# A nanobody against the toxin RelE

The starting design is a 125-residue nanobody that rests all three of its CDR loops on RelE, the toxin of a bacterial addiction module. All structures and outcomes described here are computed, and none has been verified by measurement.

Target sequence: MHRLLFTTQAKKDYEALHGKLKAQVDKGLERICKNPHVGKPLGGELKGSRSERVSSFRIIYRIYEKTVEVLVLVIEHRKSVYGGH

Starting nanobody: QVQLQESGGGTVQPGGSLKLSCSAAPEISFSLRSVGWFRQAPGQEREFVAGISGYGGSTYYADSVKGRFTISRDNAMNAVYLQMNSVKAEDTAVYYCAAGDLFTDPTREDSFGYWGQGTQVTVSS

The two are predicted to dock like this:
């Protein structure tokens, strides 16, 4: 399993979660640590990062293969395609 | 409704060894959670014994057990253990397993949300 690291923002995002959503995010983090390539690679400004979907939220993270670590950048609500740019 | 369950308690001679185990209900994974062992002797307050932080995975021990007890976690078995070596009469207590979330302080009793019912350890000379 990869070692899990959090940015300050990701820790804030995590601590704001409660109930079922928190439980689902916990399972998502577990999936990422077991196999970091489960998330989709991101492009553009987020190139080098991956996204793992959890309900209406997503976990954005980076993989550091040399140190066997995953850095969680943010845990955020997925943007609507209709209203987002 | 049992969320965590301790096992492995019993009677052991001074200087002996004993291994405690903690299992969880299927919906509770010990992976990425802070976990801890606490103990309570008759007439005393429950005290911290050993813990593993969820974030960073650091281990912590009470001074009274450092060098004698080892906490560990097996994610494949979804279990937490307390290896008790060189036990003393003062180790006699009910031992409780606890689990929190990723950032729970494993040394603080009041920070844990899940507790077992306890298992008795008796050190008799």
């Amino acid at each position: 399993m990869h070692r899990l690291l959090f940015t300050t923002q990701a820790k804030k995002d995590y601590e704001a979660l409660h109930g079922k959503l928190k439980a689902q995010v916990d399972k998502g983090l577990e999936r990422i640590c077991k196999n970091p390539h489960v998330g989709k690679p991101l492009g553009g400004e987020l190139k080098g990062s991956r996204s793992e979907r959890v309900s209406s939220f997503r976990i954005i993270y980076r993989i550091y293969e040399k140190t066997v670590e995953v850095l969680v950048l943010v845990i955020e609500h997925r943007k609507s395609v209709y209203g987002g740019h | 409704q049992v969320q965590l369950q301790e096992s492995g308690g019993g009677t052991v001679q001074p200087g002996g060894s004993l291994k405690l185990s903690c299992s969880a209900a299927p919906e509770i994974s010990f992976s990425l959670r802070s976990v801890g062992w606490f103990r309570q002797a008759p007439g005393q307050e429950r005290e911290f014994v050993a813990g593993i932080s969820g974030y960073g995975g650091s281990t912590y021990y009470a001074d009274s057990v450092k060098g004698r007890f080892t906490i560990s976690r097996d994610n494949a078995m979804n279990a937490v253990y307390l290896q008790m070596n060189s036990v003393k009469a003062e180790d006699t207590a009910v031992y409780y397993c606890a689990a929190g979330d990723l950032f729970t302080d494993p040394t603080r009793e009041d920070s844990f949300g899940y507790w077992g019912q306890g298992t008795q350890v008796t050190v008799s000379s």

Residues are numbered sequentially along each chain, without an antibody numbering scheme. In CDR1, L32 lies against target L4, L29, E30 and C33, while the binder's S29 and S31 hydrogen-bond to target E30. In CDR2, Y55 covers the target's strand residues L5 and F6 and hydrogen-bonds to the F6 backbone. In CDR3, D101 forms a salt bridge with target K22, and binder L102 and F103 share the target's aromatic pair F6 and Y14, with F103 also reaching target K11.

## The hydrophobic contacts of CDR3 and CDR1

In terms of predicted binding, L102V+G113S is an improvement over the starting design. The smaller valine keeps leucine's contacts with target F6 and Y14, position 113 stays clear of the target, and binder S31 gains a contact with target M1. The pair becomes part of the working design, although neither mutation can be credited alone.

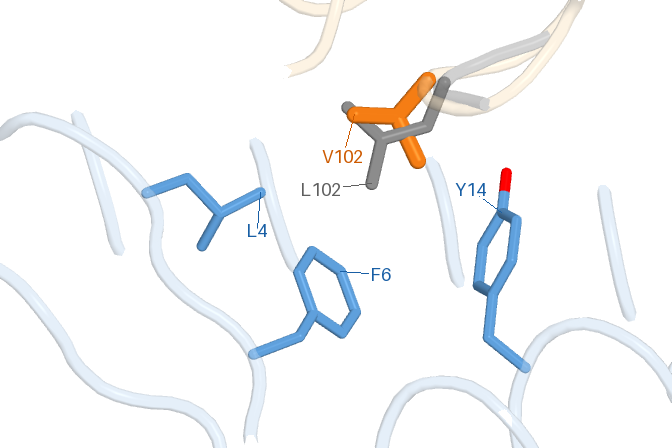
L102V beside target L4, F6 and Y14, with the old side chain gray, the new one orange and target residues blue. Only one of the repeated predictions is pictured each time, with dashes for its possible hydrogen bonds; the text goes by what most predictions agree on, which may be fewer bonds.

The model suggests that L32P leaves affinity far lower than before. Leucine touches target M1, L4, L29, E30 and C33, whereas the proline variant cannot be placed reliably. Proline has less reach and constrains the backbone, and either property could disturb CDR1.

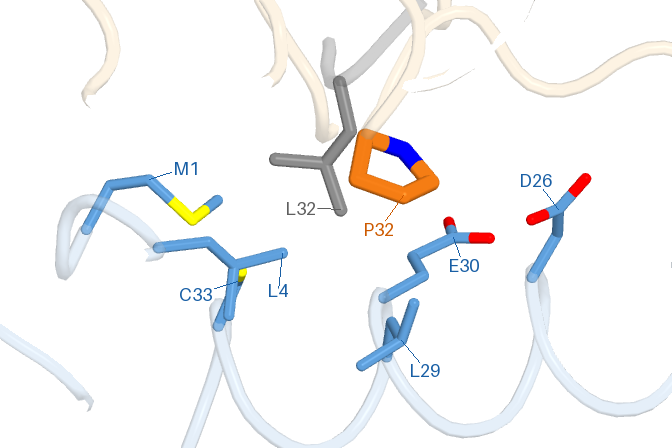
L32P among target M1, L4, D26, L29, E30 and C33.

What L32S+V102L is expected to do is reduce binding sharply. No convincing complex emerges. Since L102 merely restores the starting residue beside target F6 and Y14, the likelier cause is the small, polar serine facing the greasy patch around target L4 and L29.

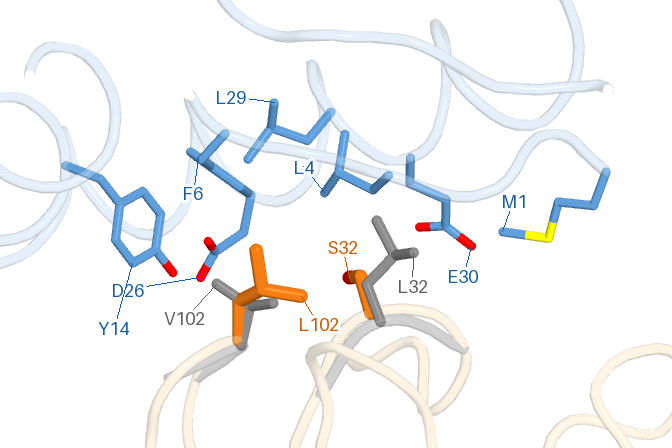
L32S+V102L laid onto the earlier pose, with target M1, L4, F6, Y14, D26, L29 and E30.

## CDR2 and the target's strand

With Y55R+F103L in place, the modelled target is engaged far worse than by the working design. The round removes one ring from target L5 and F6 and another from target F6, K11 and Y14, leaving the binder's position uncertain. By itself, it cannot show which loss matters more.

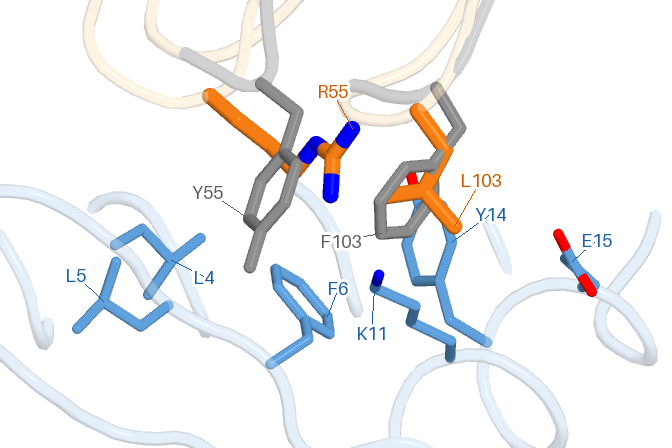
Y55R+F103L near target L4, L5, F6, K11, Y14 and E15.

When S29E+Y55F is put into the binder, predicted affinity falls steeply, and no dependable binding mode remains. Phenylalanine lacks the hydroxyl that can bond to the target's F6 backbone, and glutamate brings a negative charge near target E30. Either could be responsible.

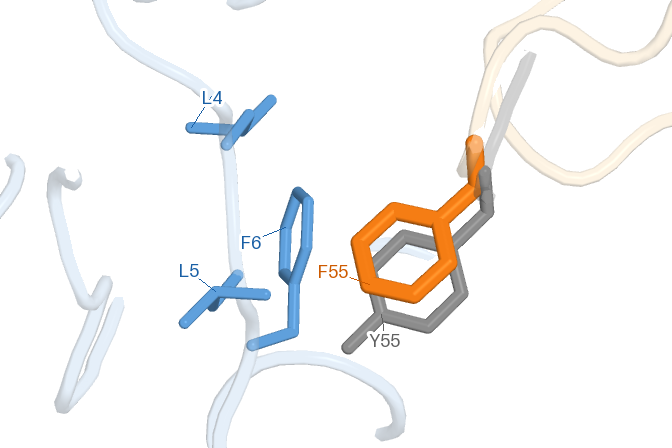
Y55F laid onto the earlier pose, beside target L4, L5 and F6.

In terms of computed binding, L32I+Y55G improves on the working design. Isoleucine retains target L4, L29 and C33 and adds D26, while M1 and E30 drop out of contact in this structure. Glycine trades the tyrosine's contacts for a backbone-to-backbone hydrogen bond with target L4, perhaps because the loop can now approach the strand more closely. Binder N75 also meets target M1. Both mutations are carried forward, their separate contributions unresolved.

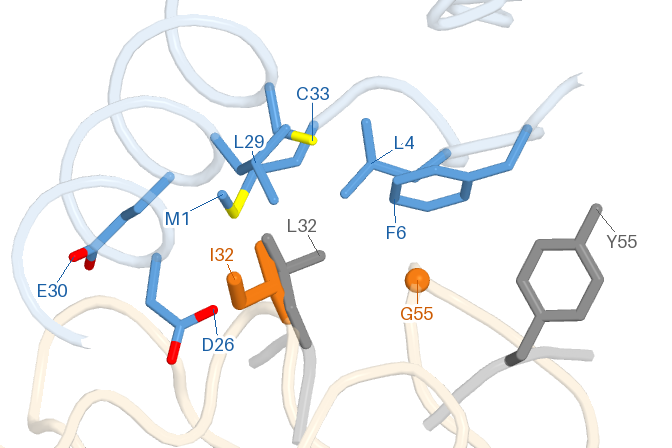
L32I+Y55G with target M1, L4, F6, D26, L29, E30 and C33.

## The charged helical face

The model suggests that R33N+F103Y leaves affinity much lower. In the working design, binder R33 forms a salt bridge with target D26, which neutral asparagine cannot replace. Tyrosine meanwhile adds a polar hydroxyl to the ring lying on target F6, K11 and Y14. The variant has no trustworthy placement, and both changes may contribute.

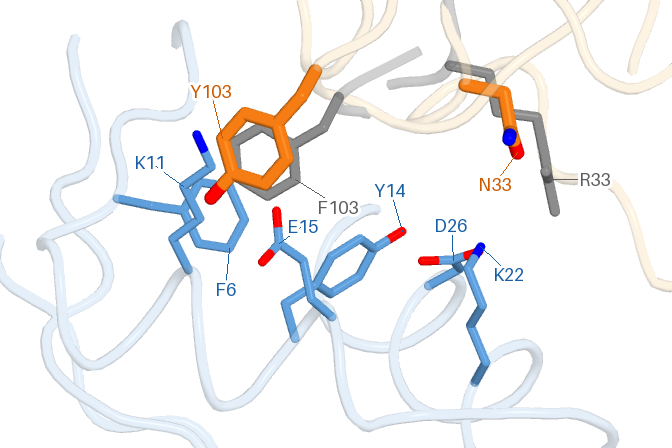
R33N+F103Y with target F6, K11, Y14, E15, K22 and D26.

The predicted effect of D101F is to reduce binding greatly. Aspartate lies against target Y14 and pairs with K22, but with phenylalanine the complex is poorly defined. This single mutation suggests that the site prefers a compact negative group to a bulky ring.

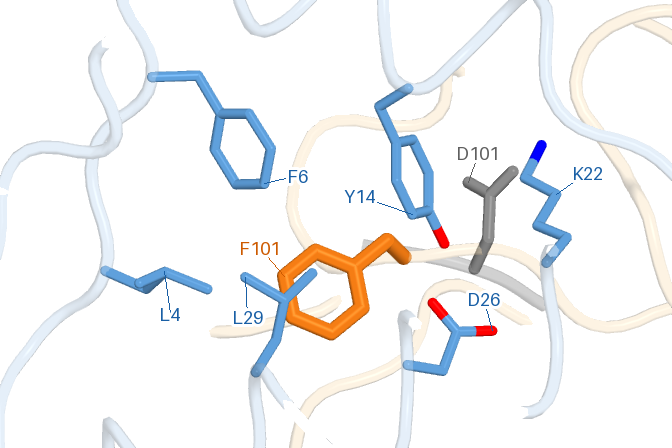
D101F near target L4, F6, Y14, K22, D26 and L29.

With I32Y+V102L in place, the target is expected to be engaged far less well, and the model settles on no clear arrangement. Tyrosine may be too large for the space isoleucine fills among target L4, D26, L29 and C33, although the return to leucine beside target F6 and Y14 could also carry a cost.

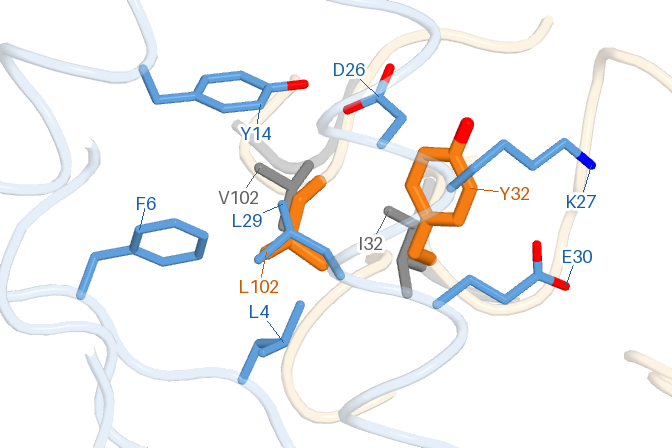
I32Y+V102L laid onto the earlier pose, with target L4, F6, Y14, D26, K27, L29 and E30.

When S31L enters the binder, computed affinity rises substantially. Serine touches only target M1 at this stage, whereas leucine spans M1, E30 and K34. Glutamate and lysine have hydrocarbon stems beneath their charged tips, and leucine plausibly benefits from covering them. The gain comes despite the loss of binder S29's hydrogen bond to target E30 and binder N75's contact with target M1. S31L joins the working design.

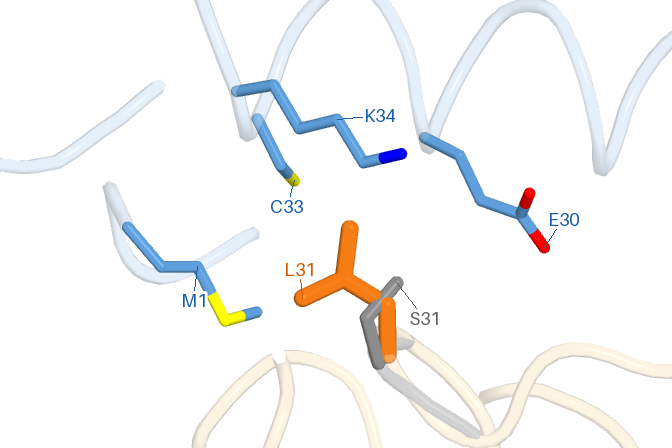
S31L beside target M1, E30, C33 and K34.

For predicted binding, I32V is a step backward. Isoleucine now contacts target L4, D26, L29, E30 and C33, and valine, one carbon smaller, loses C33. Binder S29, L31 and N75 pick up target E30, C33 and M1 respectively, but apparently cannot make up for the less complete filling of this patch. I32 stays.

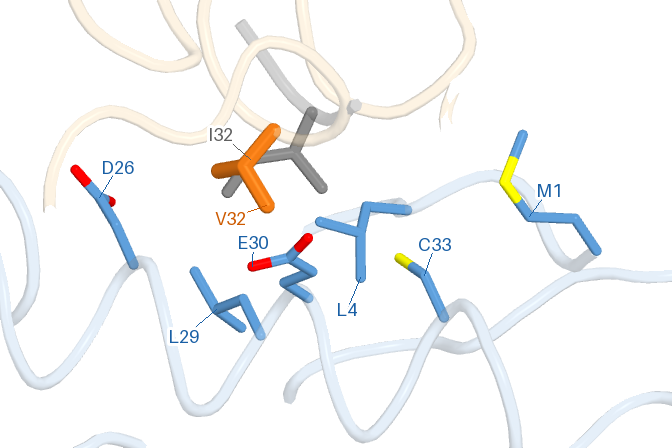
I32V among target M1, L4, D26, L29, E30 and C33.

## The aromatic patch under CDR3

The model suggests that F103L leaves affinity about where it was. Leucine keeps the contacts with target F6, K11 and Y14 and adds E15, so a sizeable hydrophobic side chain seems sufficient. This points toward Y55R as the larger problem in Y55R+F103L, though that round used a different background. The working design keeps F103.

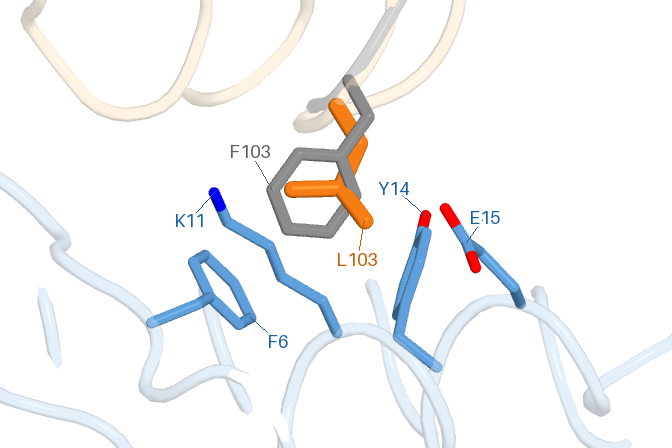
F103L against target F6, K11, Y14 and E15.

What G55N+F103G does, by prediction, is weaken binding severely. The binder no longer has a well-defined position. Glycine at 103 removes the side chain covering target F6, K11 and Y14, while asparagine at 55 may hinder the backbone bond to target L4.

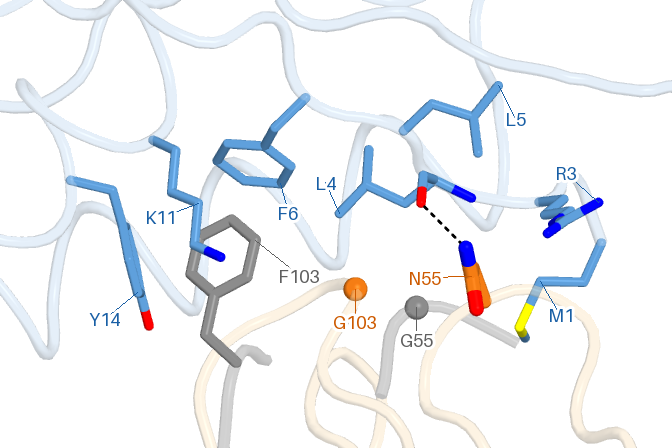
G55N+F103G with target M1, R3, L4, L5, F6, K11 and Y14.

With V102T+F103Y in place, modelled engagement is far poorer than for the working design, and no credible complex results. Both mutations bring hydroxyls to nonpolar contacts with target F6 and Y14, where burial without a hydrogen-bond partner would be costly. Both rounds containing F103Y fare badly, but neither isolates it.

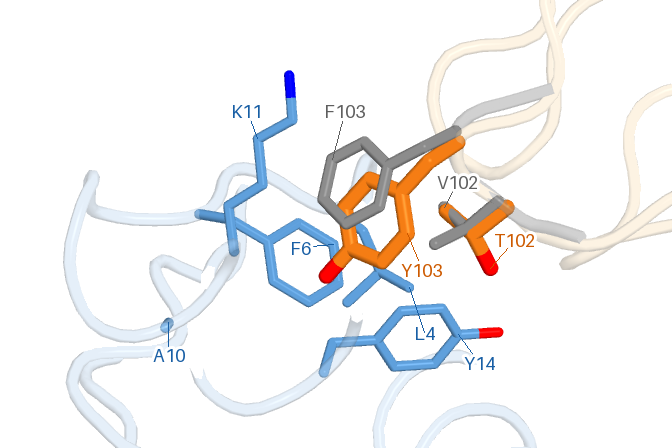
V102T+F103Y laid onto the earlier pose, with target L4, F6, A10, K11 and Y14.

## The rim and its neighbours

When S29H+D101Q is introduced, expected affinity drops a long way, and the binding geometry becomes uncertain. Histidine replaces a serine that only grazes target E30, and glutamine removes the charge that pairs with target K22. Together with D101F, this suggests that the salt bridge matters, although histidine may share the blame.

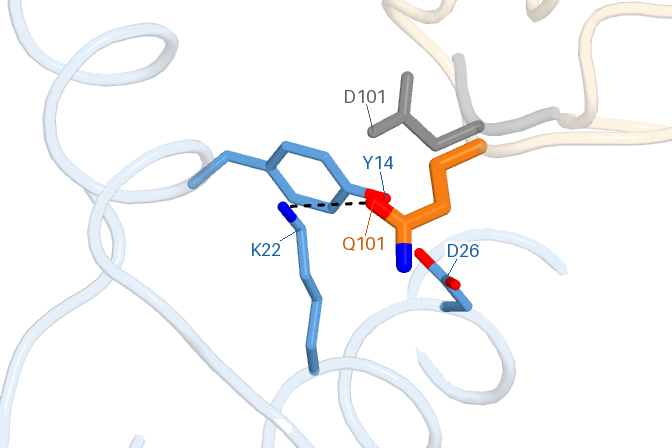
D101Q beside target Y14, K22 and D26.

In terms of modelled binding, E27W+S29Y is a large step backward. Binder E27 has a backbone hydrogen bond to target K27, whereas tryptophan makes no lasting contact. Tyrosine lies more fully against target E30 than serine does, but the added contact does not rescue the pair.

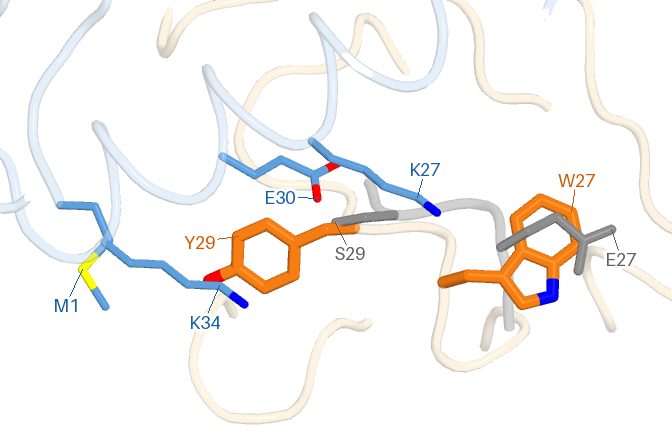
E27W+S29Y near target M1, K27, E30 and K34.

The model suggests that I32V+G56K leaves affinity far below that of the working design. Valine again loses target C33. Glycine at 56 skims target M1 and R3, and lysine only brushes R3, L4 and L5. Binder S29 regains its hydrogen bond to target E30, and binder N75 its contact with target M1. These contacts do not explain the size of the drop, though repulsion between the lysine and target R3 is possible.

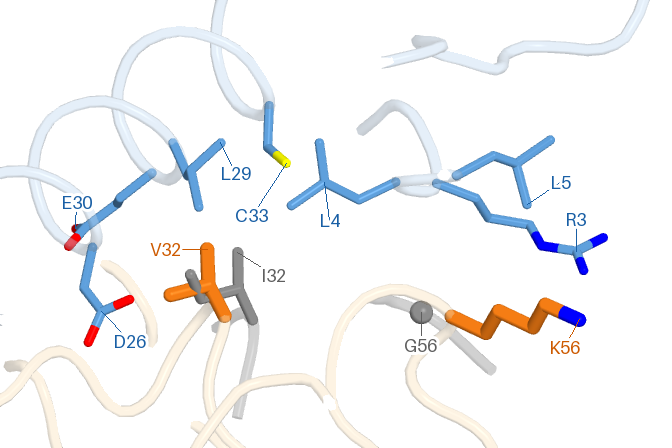
I32V+G56K with target R3, L4, L5, D26, L29, E30 and C33.

## The interface as a whole

The best design carries S31L+L32I+Y55G+L102V+G113S and is predicted to bind far better than the starting nanobody.

Final sequence: QVQLQESGGGTVQPGGSLKLSCSAAPEISFLIRSVGWFRQAPGQEREFVAGISGGGGSTYYADSVKGRFTISRDNAMNAVYLQMNSVKAEDTAVYYCAAGDVFTDPTREDSFSYWGQGTQVTVSS

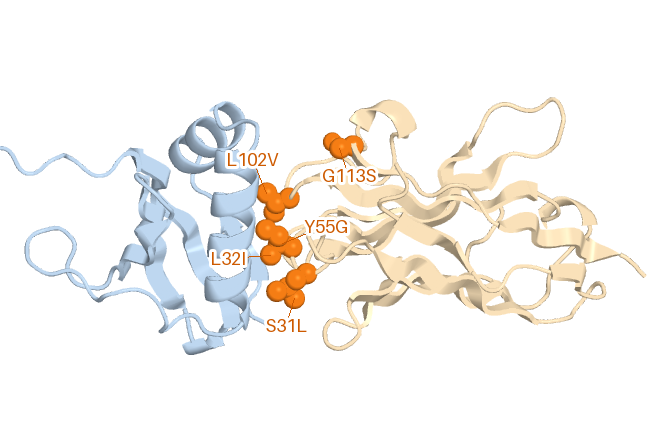
The final complex, with the target pale blue, the binder pale orange and side chains that differ from the start as orange spheres.

The predictions favor a binder that covers two hydrophobic areas of RelE. In CDR1, leucine at 31 reaches across target M1, E30 and K34, the one gain traceable to a single mutation, and isoleucine at 32 fills the patch around target L4, L29 and C33. In CDR3, valine at 102 and phenylalanine or leucine at 103 suit target F6 and Y14. The favored design surrounds these with polar links: binder D101 to target K22, binder R33 to target D26, and backbone hydrogen bonds from binder G55 to target L4 and from binder E27 to target K27.

The predictions argue most directly against proline or valine at binder position 32 and phenylalanine at 101. With less certainty, because the mutations come in pairs, they also disfavor serine or tyrosine at 32, hydroxyls at 102 and 103, glycine at 103, loss of charge at 33 or 101, and larger side chains at 27, 29, 55 and 56.